Interviewer: The target is vacuolar protein-sorting protein 36 from Bacillus: MGVAWQYFRQYEIVKHEENGFDYMIRYLDGDKLLLTYLTSGNITGVFSSFNIDIPMYCEFDPPNSGVLELVSPIKIIKVCENVIKILKEETNPEFTDSSNEEKWRLWSPDDLSNYKCDTIEDLNNRFIRQLICIQKLSRQGFYFVKNID

The starting binder is: QTININDSAFFKAFRKFAEKNNPDLADVLAELEEKLGDTPSVDEIRAFLQERVEQGSEAADLFLDLFEIFVDEELQ

Predicted complex (target, then binder):
């Protein structure tokens, strides 16, 4: 069980029948299968470093207000553009955690094994490809949420 | 290496997405199926999509990026 990014443009929010307080999102045009190959953890950390918190959808942890607060595609496009530019100039850049202002590096030695990559450059290029896909979908008006499988 | 595009989880999901939400992607996929048949090789799919990217197809460009993620994750 992990966290994957879910994308969609059309959706509705429905009450969960059994308890009436929980809400679910019903995707009318999205599908998470196209993004199941995207690495969600490192991408989430990068977006958080730019003060962008992609909302979590979870059947067991619904939105507090019953209204899902979505991040604008324009903000997603901008962060992707900035990060892709950084990664093309530096393969293991340093980011600042927005919550505690501590610095962190994108890649650790364990990431090569975890993602089955031979070099940090290869891992970096794969990450850039995923950011480009997210940016292209955002340009088409898609929203994103994080979803627990 | 060949892919059965009727049995592939990637192509099943991609076809559903394209037909529902993106007519330009659906058109590129239909053309791919017509010209390459049901069991194209990875290289045939790449060449087909790359040619259309060079012609300015934004749909083929997205298709190729998603396909290369699938190749990286599932066929290696």
């Amino acid at each position: 069980m992990g966290v994957a990014w879910q994308y969609f443009r059309q959706y509705e929010i429905v009450k969960h029948e059994e308890n009436g307080f929980d809400y679910m999102i019903r995707y009318l045009d999205g599908d998470k299968l196209l993004l199941t190959y995207l690495t969600s953890g490192n991408i989430t950390g990068v977006f958080s470093s730019f003060n962008i918190d992609i909302p979590m959808y979870c059947e067991f942890d619904p939105p507090n207000s019953g209204v899902l607060e979505l991040v604008s595609p324009i903000k997603i496009i901008k962060v992707c553009e900035n990060v892709i530019k950084i990664l093309k100039e530096e393969t293991n850049p340093e980011f600042t955690d927005s919550s505690n202002e501590e610095k962190w590096r994108l890649w650790s030695p364990d990431d090569l094994s975890n993602y089955k990559c031979d070099t940090i450059e290869d891992l970096n290029n794969r990450f850039i490809r995923q950011l480009i896909c997210i940016q292209k979908l955002s340009r088409q008006g898609f929203y994103f949420v994080k979803n627990i499988d | 290496q060949t892919i059965n595009i009727n049995d592939s989880a990637f192509f099943k999901a991609f076809r559903k997405f394209a037909e529902k939400n993106n007519p330009d992607l659906a058109d590129v996929l239909a053309e791919l199926e017509e010209k390459l048949g049901d069991t194209p090789s990875v290289d045939e799919i790449r060449a087909f999509l790359q040619e259309r990217v060079e012609q300015g197809s934004e749909a083929a460009d997205l298709f190729l990026d998603l396909f290369e993620i699938f190749v990286d994750e599932e066929l290696q």

Designer: Every structure and outcome here reflects how a predictive model sees the interface, and none comes from a laboratory measurement.

Interviewer: What happens with Ala13→Arg and Leu62→Arg in the binder?

Designer: The pair is predicted to weaken binding. It puts long, positive side chains in helices 1 and 4. Neither this mutant nor its parent, the starting design, has a reliable placement on the target, so contacts cannot explain the result.

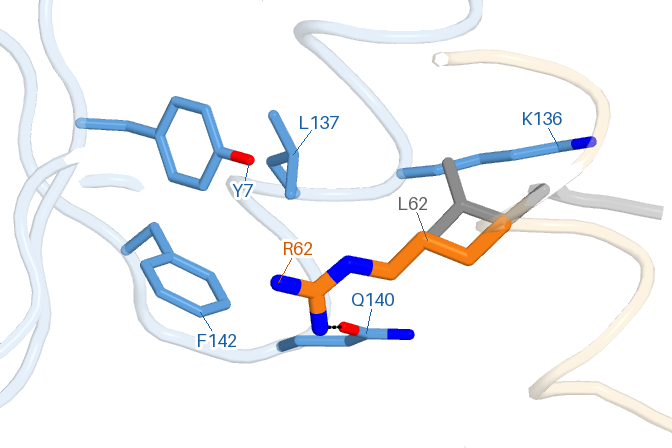
Leu62→Arg is shown with target Lys136, Leu137 and Gln140, with the old side chain gray, the new one orange and target residues blue. Dashes in these pictures mark polar contacts in a single prediction; the text goes by what most predictions agree on, which may be fewer bonds.

Interviewer: And Leu62→Asp with Ile69→Val?

Designer: That is expected to reduce affinity. Both sit in helix 4, where one adds a negative charge and the other trims a methyl group. The binding position stays uncertain, and I cannot separate their effects.

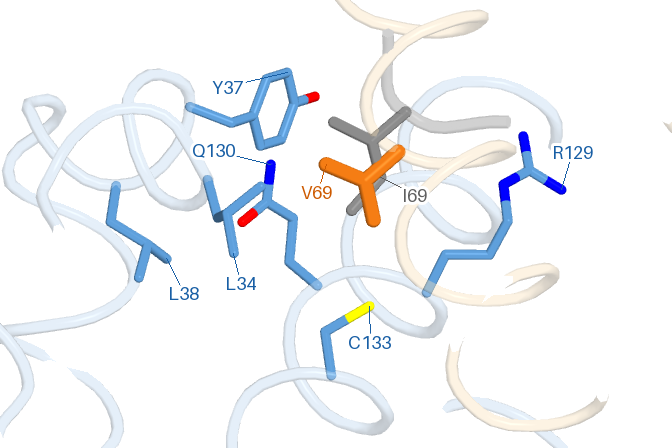
Ile69→Val is shown with target Tyr37, Arg129, Gln130 and Cys133.

Interviewer: How about Phe14→Met and Asp61→Trp?

Designer: They are expected to hurt. Helix 1 loses an aromatic ring, while helix 4 trades an acid for a bulky ring system. There are no dependable contacts to interpret.

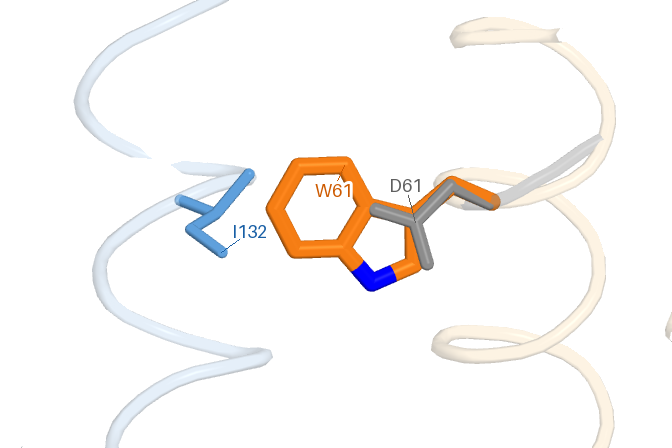
Asp61→Trp is shown near target Ile132, with the old binder laid onto the new pose.

Interviewer: What about Ile69→Phe with Glu74→Asp?

Designer: Binding is predicted to weaken. Helix 4 gains a ring and has an acidic side chain shortened, but how it meets the target remains unresolved.

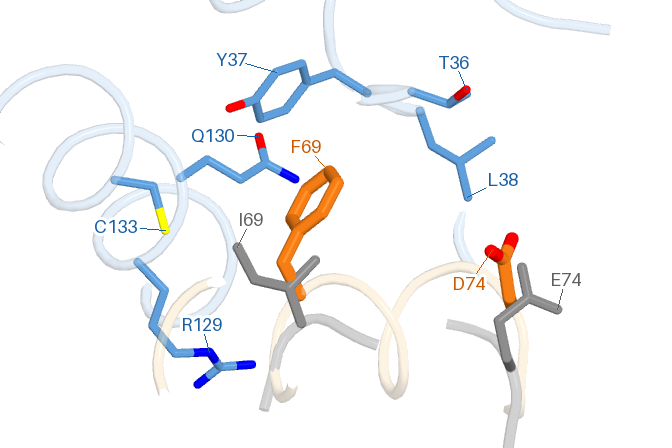
Ile69→Phe and Glu74→Asp are shown with target Tyr37, Leu38, Arg129 and Gln130.

Interviewer: Suppose we take Glu68→Trp and Phe70→Met?

Designer: Predicted affinity is about unchanged. Helix 4 gains a ring at one position and loses one at another, with no convincing docking either way. The parent stays.

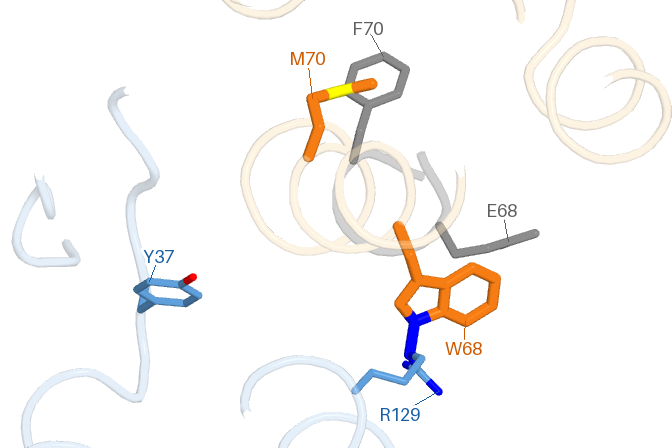
Glu68→Trp and Phe70→Met are shown with target Tyr37 and Arg129.

Interviewer: What does Phe17→Met do alongside Ile69→Thr?

Designer: It is expected to make little difference, so neither is kept. Position 17 in helix 1 becomes more flexible and position 69 more polar, without settling where the binder sits.

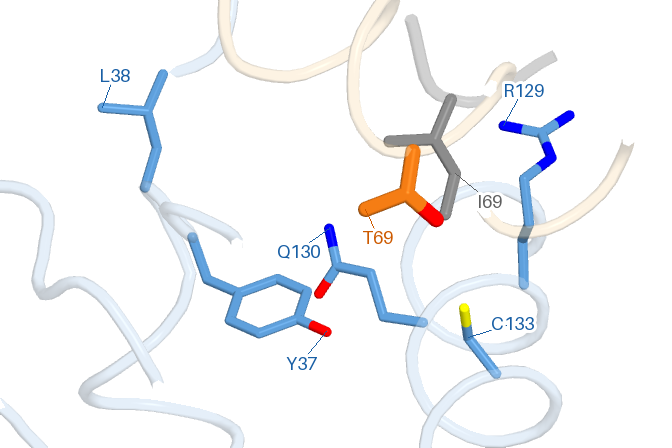
Ile69→Thr is shown with target Tyr37, Arg129, Gln130 and Cys133.

Interviewer: And Phe17→Met with Asp61→Tyr?

Designer: This mutant is expected to reduce affinity. Like the one with Trp61, it replaces the acid with a ring. But both carry a second substitution and lack a trustworthy pose, so I cannot pin the loss on position 61.

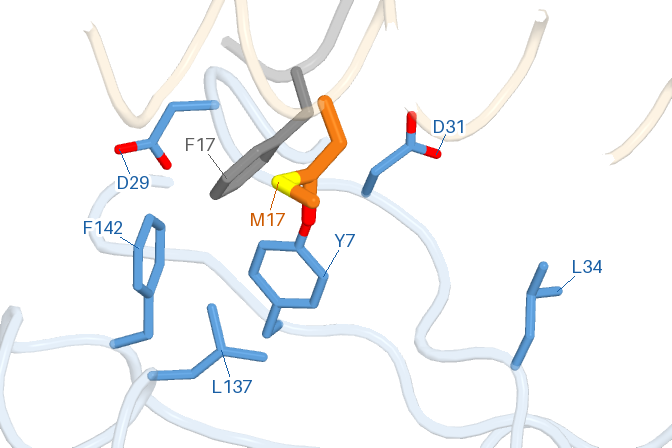
Phe17→Met is shown with target Asp29, Leu137 and Phe142.

Interviewer: How do Leu62→Tyr and Ile69→Phe fare?

Designer: They are predicted to weaken binding. Aromatic rings offer more packing surface than these aliphatic side chains, but they need a matching space, and no clear fit emerges.

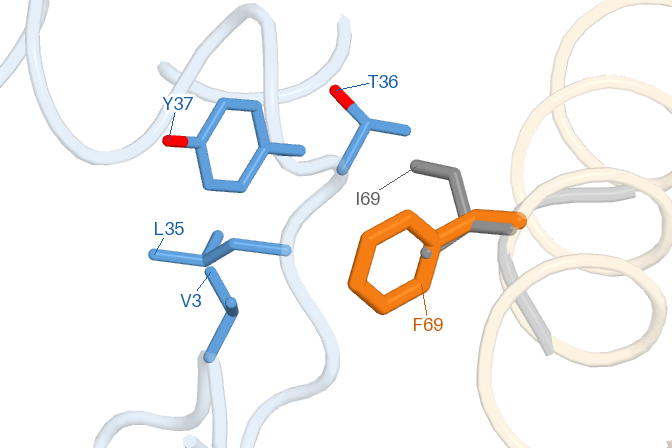
Ile69→Phe is shown with target Leu35, Thr36 and Tyr37, with the old binder laid onto the new pose.

Interviewer: What of Ile69→Pro with Gln76→Asn?

Designer: The combination is expected to hurt. Position 76 is in the terminal loop, while 69 lies within helix 4, where proline cannot donate the usual backbone hydrogen bond. A disturbed helix is plausible, though the interface is too uncertain to tell.

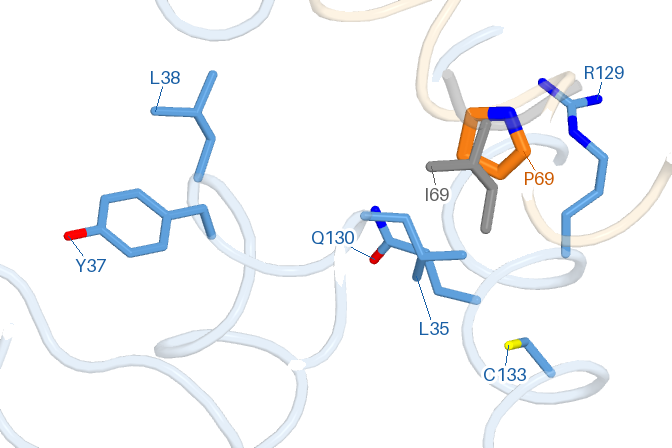
Ile69→Pro is shown with target Tyr37, Arg129, Gln130 and Cys133.

Interviewer: And Asp61→Glu with Ile69→Phe?

Designer: Expected affinity falls, again without a credible pose. Glu61 keeps the charge and adds reach. Phe69 now recurs in losing mutants with different partners, which casts suspicion on it without isolating it.

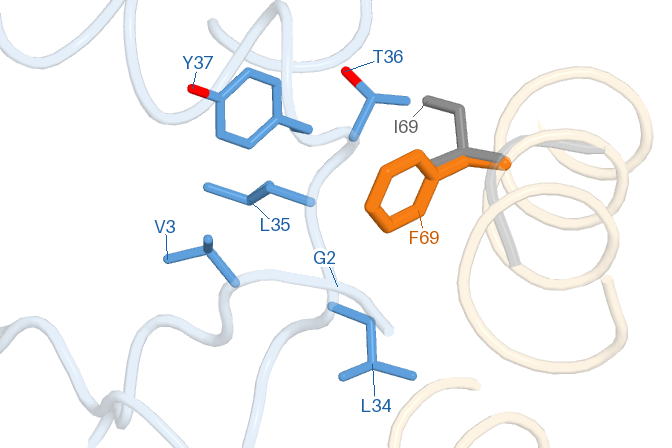
Ile69→Phe is shown with target Val3, Leu35 and Tyr37, with the old binder laid onto the new pose.

Interviewer: What comes of Asp65→Arg and Phe70→Arg?

Designer: Weaker binding is predicted. One reverses a charge on helix 4, and the other replaces a hydrophobic ring with a charge. No reliable contacts show which matters.

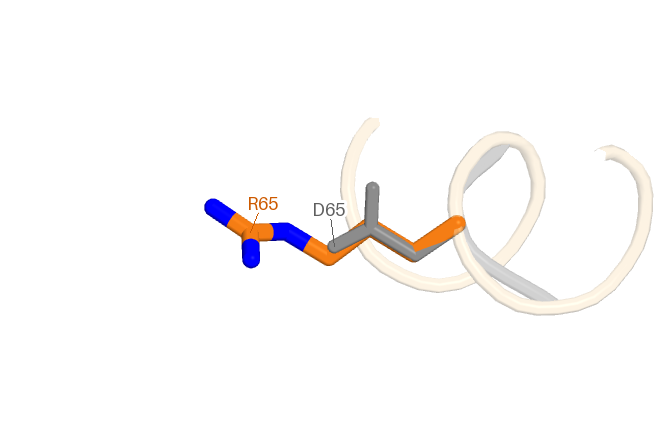
Asp65→Arg is shown with the old binder laid onto the new pose and no target residue close enough to draw.

Interviewer: How about Leu66→Tyr and Asp72→Met?

Designer: These are expected to reduce affinity. Helix 4 gains bulk and loses an acid, and the binder still has no well-defined site. The starting design remains the parent.

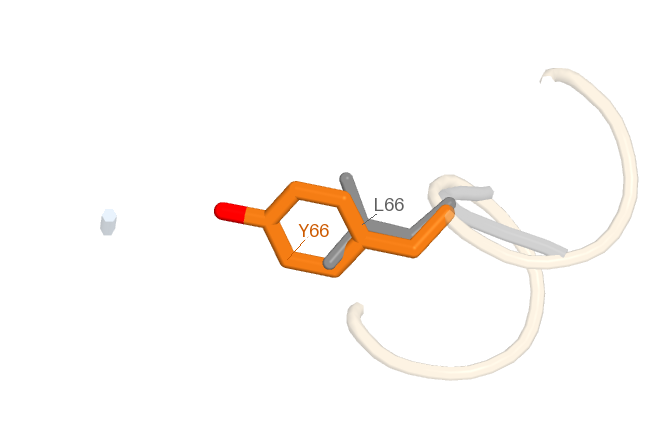
Leu66→Tyr is shown with the old binder laid onto the new pose and no target residue within drawing range.

Interviewer: What about Phe17→Trp with Ile69→Val?

Designer: Together they are predicted to strengthen binding, and this mutant becomes the parent. Where there was no dependable pose, Trp17 now rests against target Lys32, Leu33, Leu137 and Phe142. Val69 meets target Tyr37, Arg129 and Gln130.

Tryptophan's broad face plausibly suits that largely hydrophobic patch, including the carbon chain of the lysine, while valine offers compact packing against the tyrosine. Val69 also appeared in the losing mutant with Asp62, so it is no guarantee, and neither substitution is tested alone.

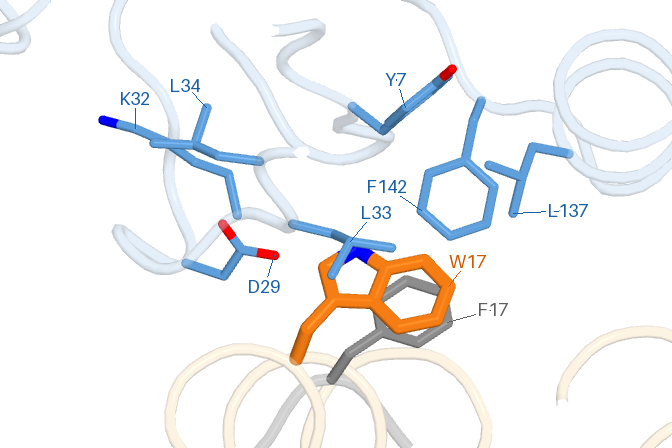
Phe17→Trp is shown with target Lys32, Leu33, Leu137 and Phe142.

Interviewer: And Asp65→Thr by itself?

Designer: It is expected to enhance affinity and is carried forward. In the parent, Asp65 forms a salt bridge with Lys136 on the target's helix. Thr65 hydrogen-bonds to that lysine and also packs against it and against target Ile132 and Cys133. I infer that a hydroxyl plus a methyl group suits this mixed surface better than a charge does.

The neighbors adjust too. Binder Leu66 gains packing with target Leu137, and Val69 with target Cys133. Binder Asn21, Leu62 and Glu68 lose their packing against target Phe142, Lys136 and Arg129, respectively.

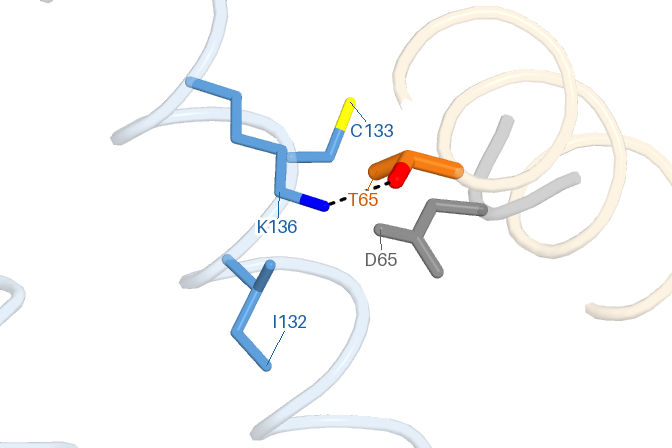
Asp65→Thr is shown with target Ile132, Cys133 and Lys136.

Interviewer: What does Asp72→Glu do?

Designer: It is predicted to weaken binding, so Asp72 stays. Both acids form a salt bridge with target Arg129 and a backbone hydrogen bond with target Arg126. With glutamate, the packing shifts from Arg126 to Arg129, and binder Lys20 loses its packing against target Asp29. Since the charge is the same, the shorter side chain probably fits these arginines better.

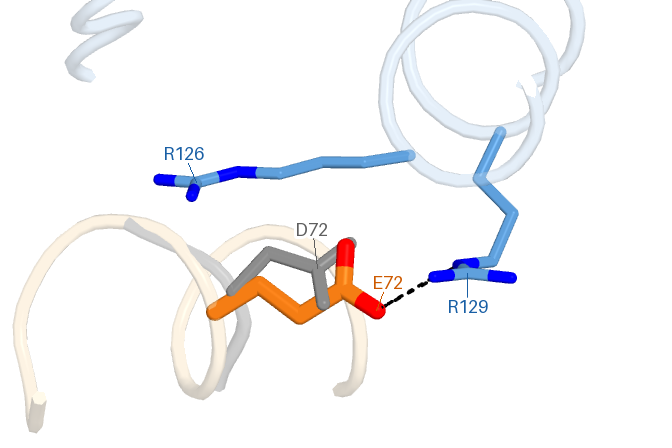
Asp72→Glu is shown with target Arg126 and Arg129.

Interviewer: And Lys16→Ser together with Thr65→Asp?

Designer: That is expected to hurt, and the parent stands. In helix 1, Lys16 only grazes target Asp31, whereas Ser16 hydrogen-bonds to it. Asp65 regains the salt bridge with target Lys136 but gives up threonine's packing, including that with Ile132 and Cys133.

Binder Leu66 and Val69 lose the contacts they gained with Thr65, while other packing returns, such as binder Leu62 against target Lys136. Because Asp65→Thr was isolated earlier, its reversal is the likely cause. The serine's own effect is unknown.

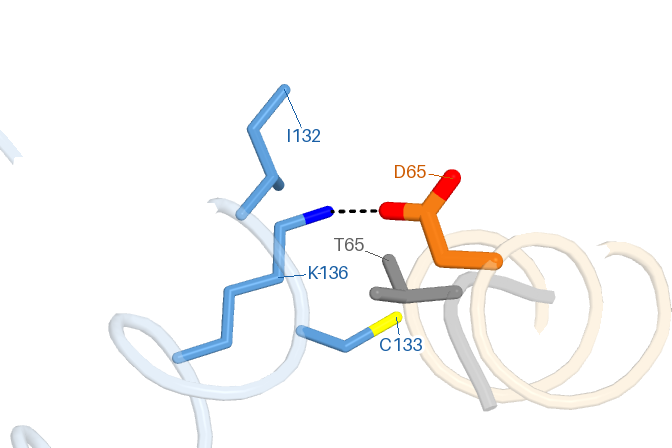
Thr65→Asp is shown with target Ile132, Cys133 and Lys136.

Interviewer: How do Asn21→Ile and Leu66→Ile fare?

Designer: They are expected to enhance affinity greatly, making this the new parent. Asn21, in helix 1, has a backbone hydrogen bond with target Arg9. Ile21 instead packs against Asp29 in a target loop, a contact that binder Lys20 loses. In helix 4, Leu66 packs against target Leu33 and Leu137, while Ile66 only brushes those residues, Leu35 and Cys133.

The branched isoleucines may let the helices seat better, but these contacts do not readily explain so large a gain, and the credit belongs to the pair.

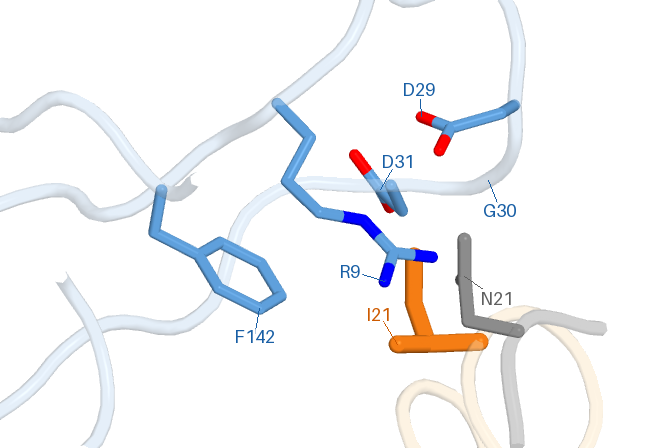
Asn21→Ile is shown with target Arg9, Asp29 and Phe142.

Interviewer: What about Leu62→Ser and Glu73→Leu?

Designer: Binding is predicted to weaken sharply, so both are dropped. Leu62 makes only glancing contact with target Lys136 and Leu137, and Ser62 gains a hydrogen bond to target Gln140. Near the end of helix 4, Glu73 packs against Thr36 and Tyr37 of a target strand and hydrogen-bonds to target Gln130 and the backbone of Leu38. Leu73 packs against Thr36, Tyr37 and Leu38 but cannot form those bonds. Binder Ile21 also loses its packing with target Asp29.

Covering polar groups without satisfying them is a plausible cost, though losing Leu62 could contribute as well.

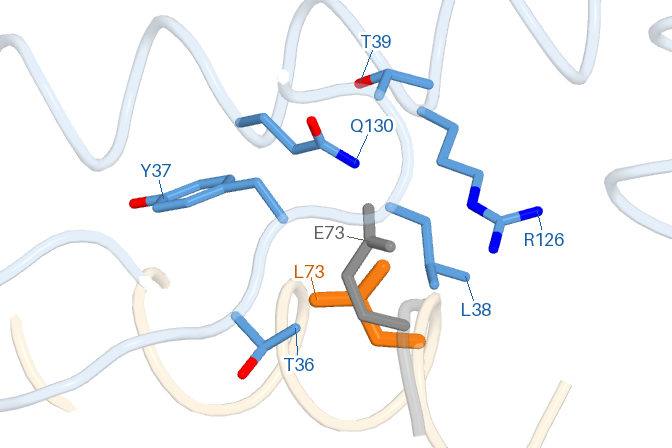
Glu73→Leu is shown with target Thr36, Tyr37, Leu38 and Gln130.

Interviewer: And Ile21→Met with Leu62→Phe?

Designer: This mutant is expected to reduce affinity substantially. Met21 gives up isoleucine's packing against target Asp29 and just skims target Arg9 and Gln10. Phe62 turns leucine's light contact into packing against target Leu137 and Gln140.

Binder Val69 gains target Gln130, but both it and Glu73 lose their packing with target Tyr37, and Trp17 loses target Leu33. That suggests the binder shifts away from the target's strand, although either substitution could be responsible.

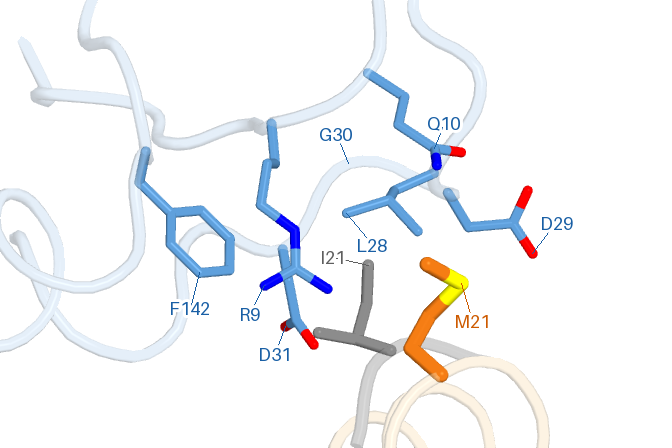
Ile21→Met is shown with target Arg9, Gln10 and Asp29.

Interviewer: Which design comes out best overall?

Designer: The one carrying Phe17→Trp, Asn21→Ile, Asp65→Thr, Leu66→Ile and Ile69→Val. It is predicted to bind far more strongly than the start, with a confidently modelled interface.

Its sequence is: QTININDSAFFKAFRKWAEKINPDLADVLAELEEKLGDTPSVDEIRAFLQERVEQGSEAADLFLTIFEVFVDEELQ

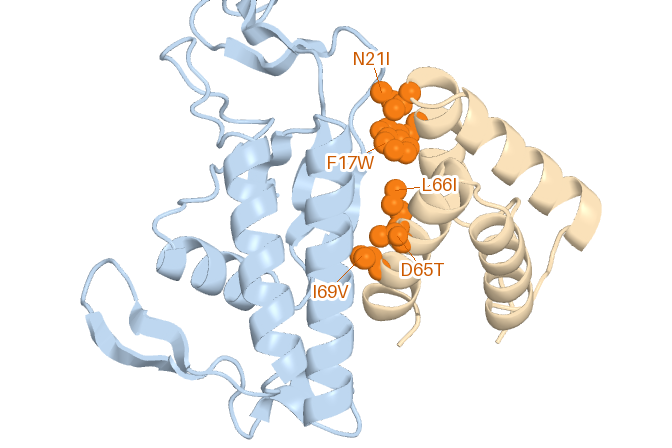
The whole final complex is shown with the target pale blue, the binder pale orange and side chains that differ from the start as orange spheres.

Interviewer: So what does this target want from a binder?

Designer: The predictions favor hydrophobic packing supported by well-placed polar contacts. On binder helix 1, they favor a broad aromatic, Trp17, against target Lys32, Leu33 and Phe142, and a branched Ile21 against target Asp29.

On helix 4, they favor compact side chains in the middle. Thr65 combines packing on target Ile132 and Cys133 with a hydrogen bond to Lys136, Val69 fits against target Tyr37 and Cys133, and Ile66 lies between them in the sequence. Acids flank this stretch: Asp61 pairs with target Lys136, the short Asp72 engages target Arg126 and Arg129, and Glu73 hydrogen-bonds to target Gln130 and the Leu38 backbone.

The clearest things to avoid are aspartate at 65 and glutamate at 72, each compared in isolation. Paired substitutions also argue, less directly, against phenylalanine or proline at 69, methionine at 21, leucine at 73 and replacing Leu62. In these predictions, a new salt bridge or hydrogen bond is no assurance of stronger binding when packing elsewhere is lost.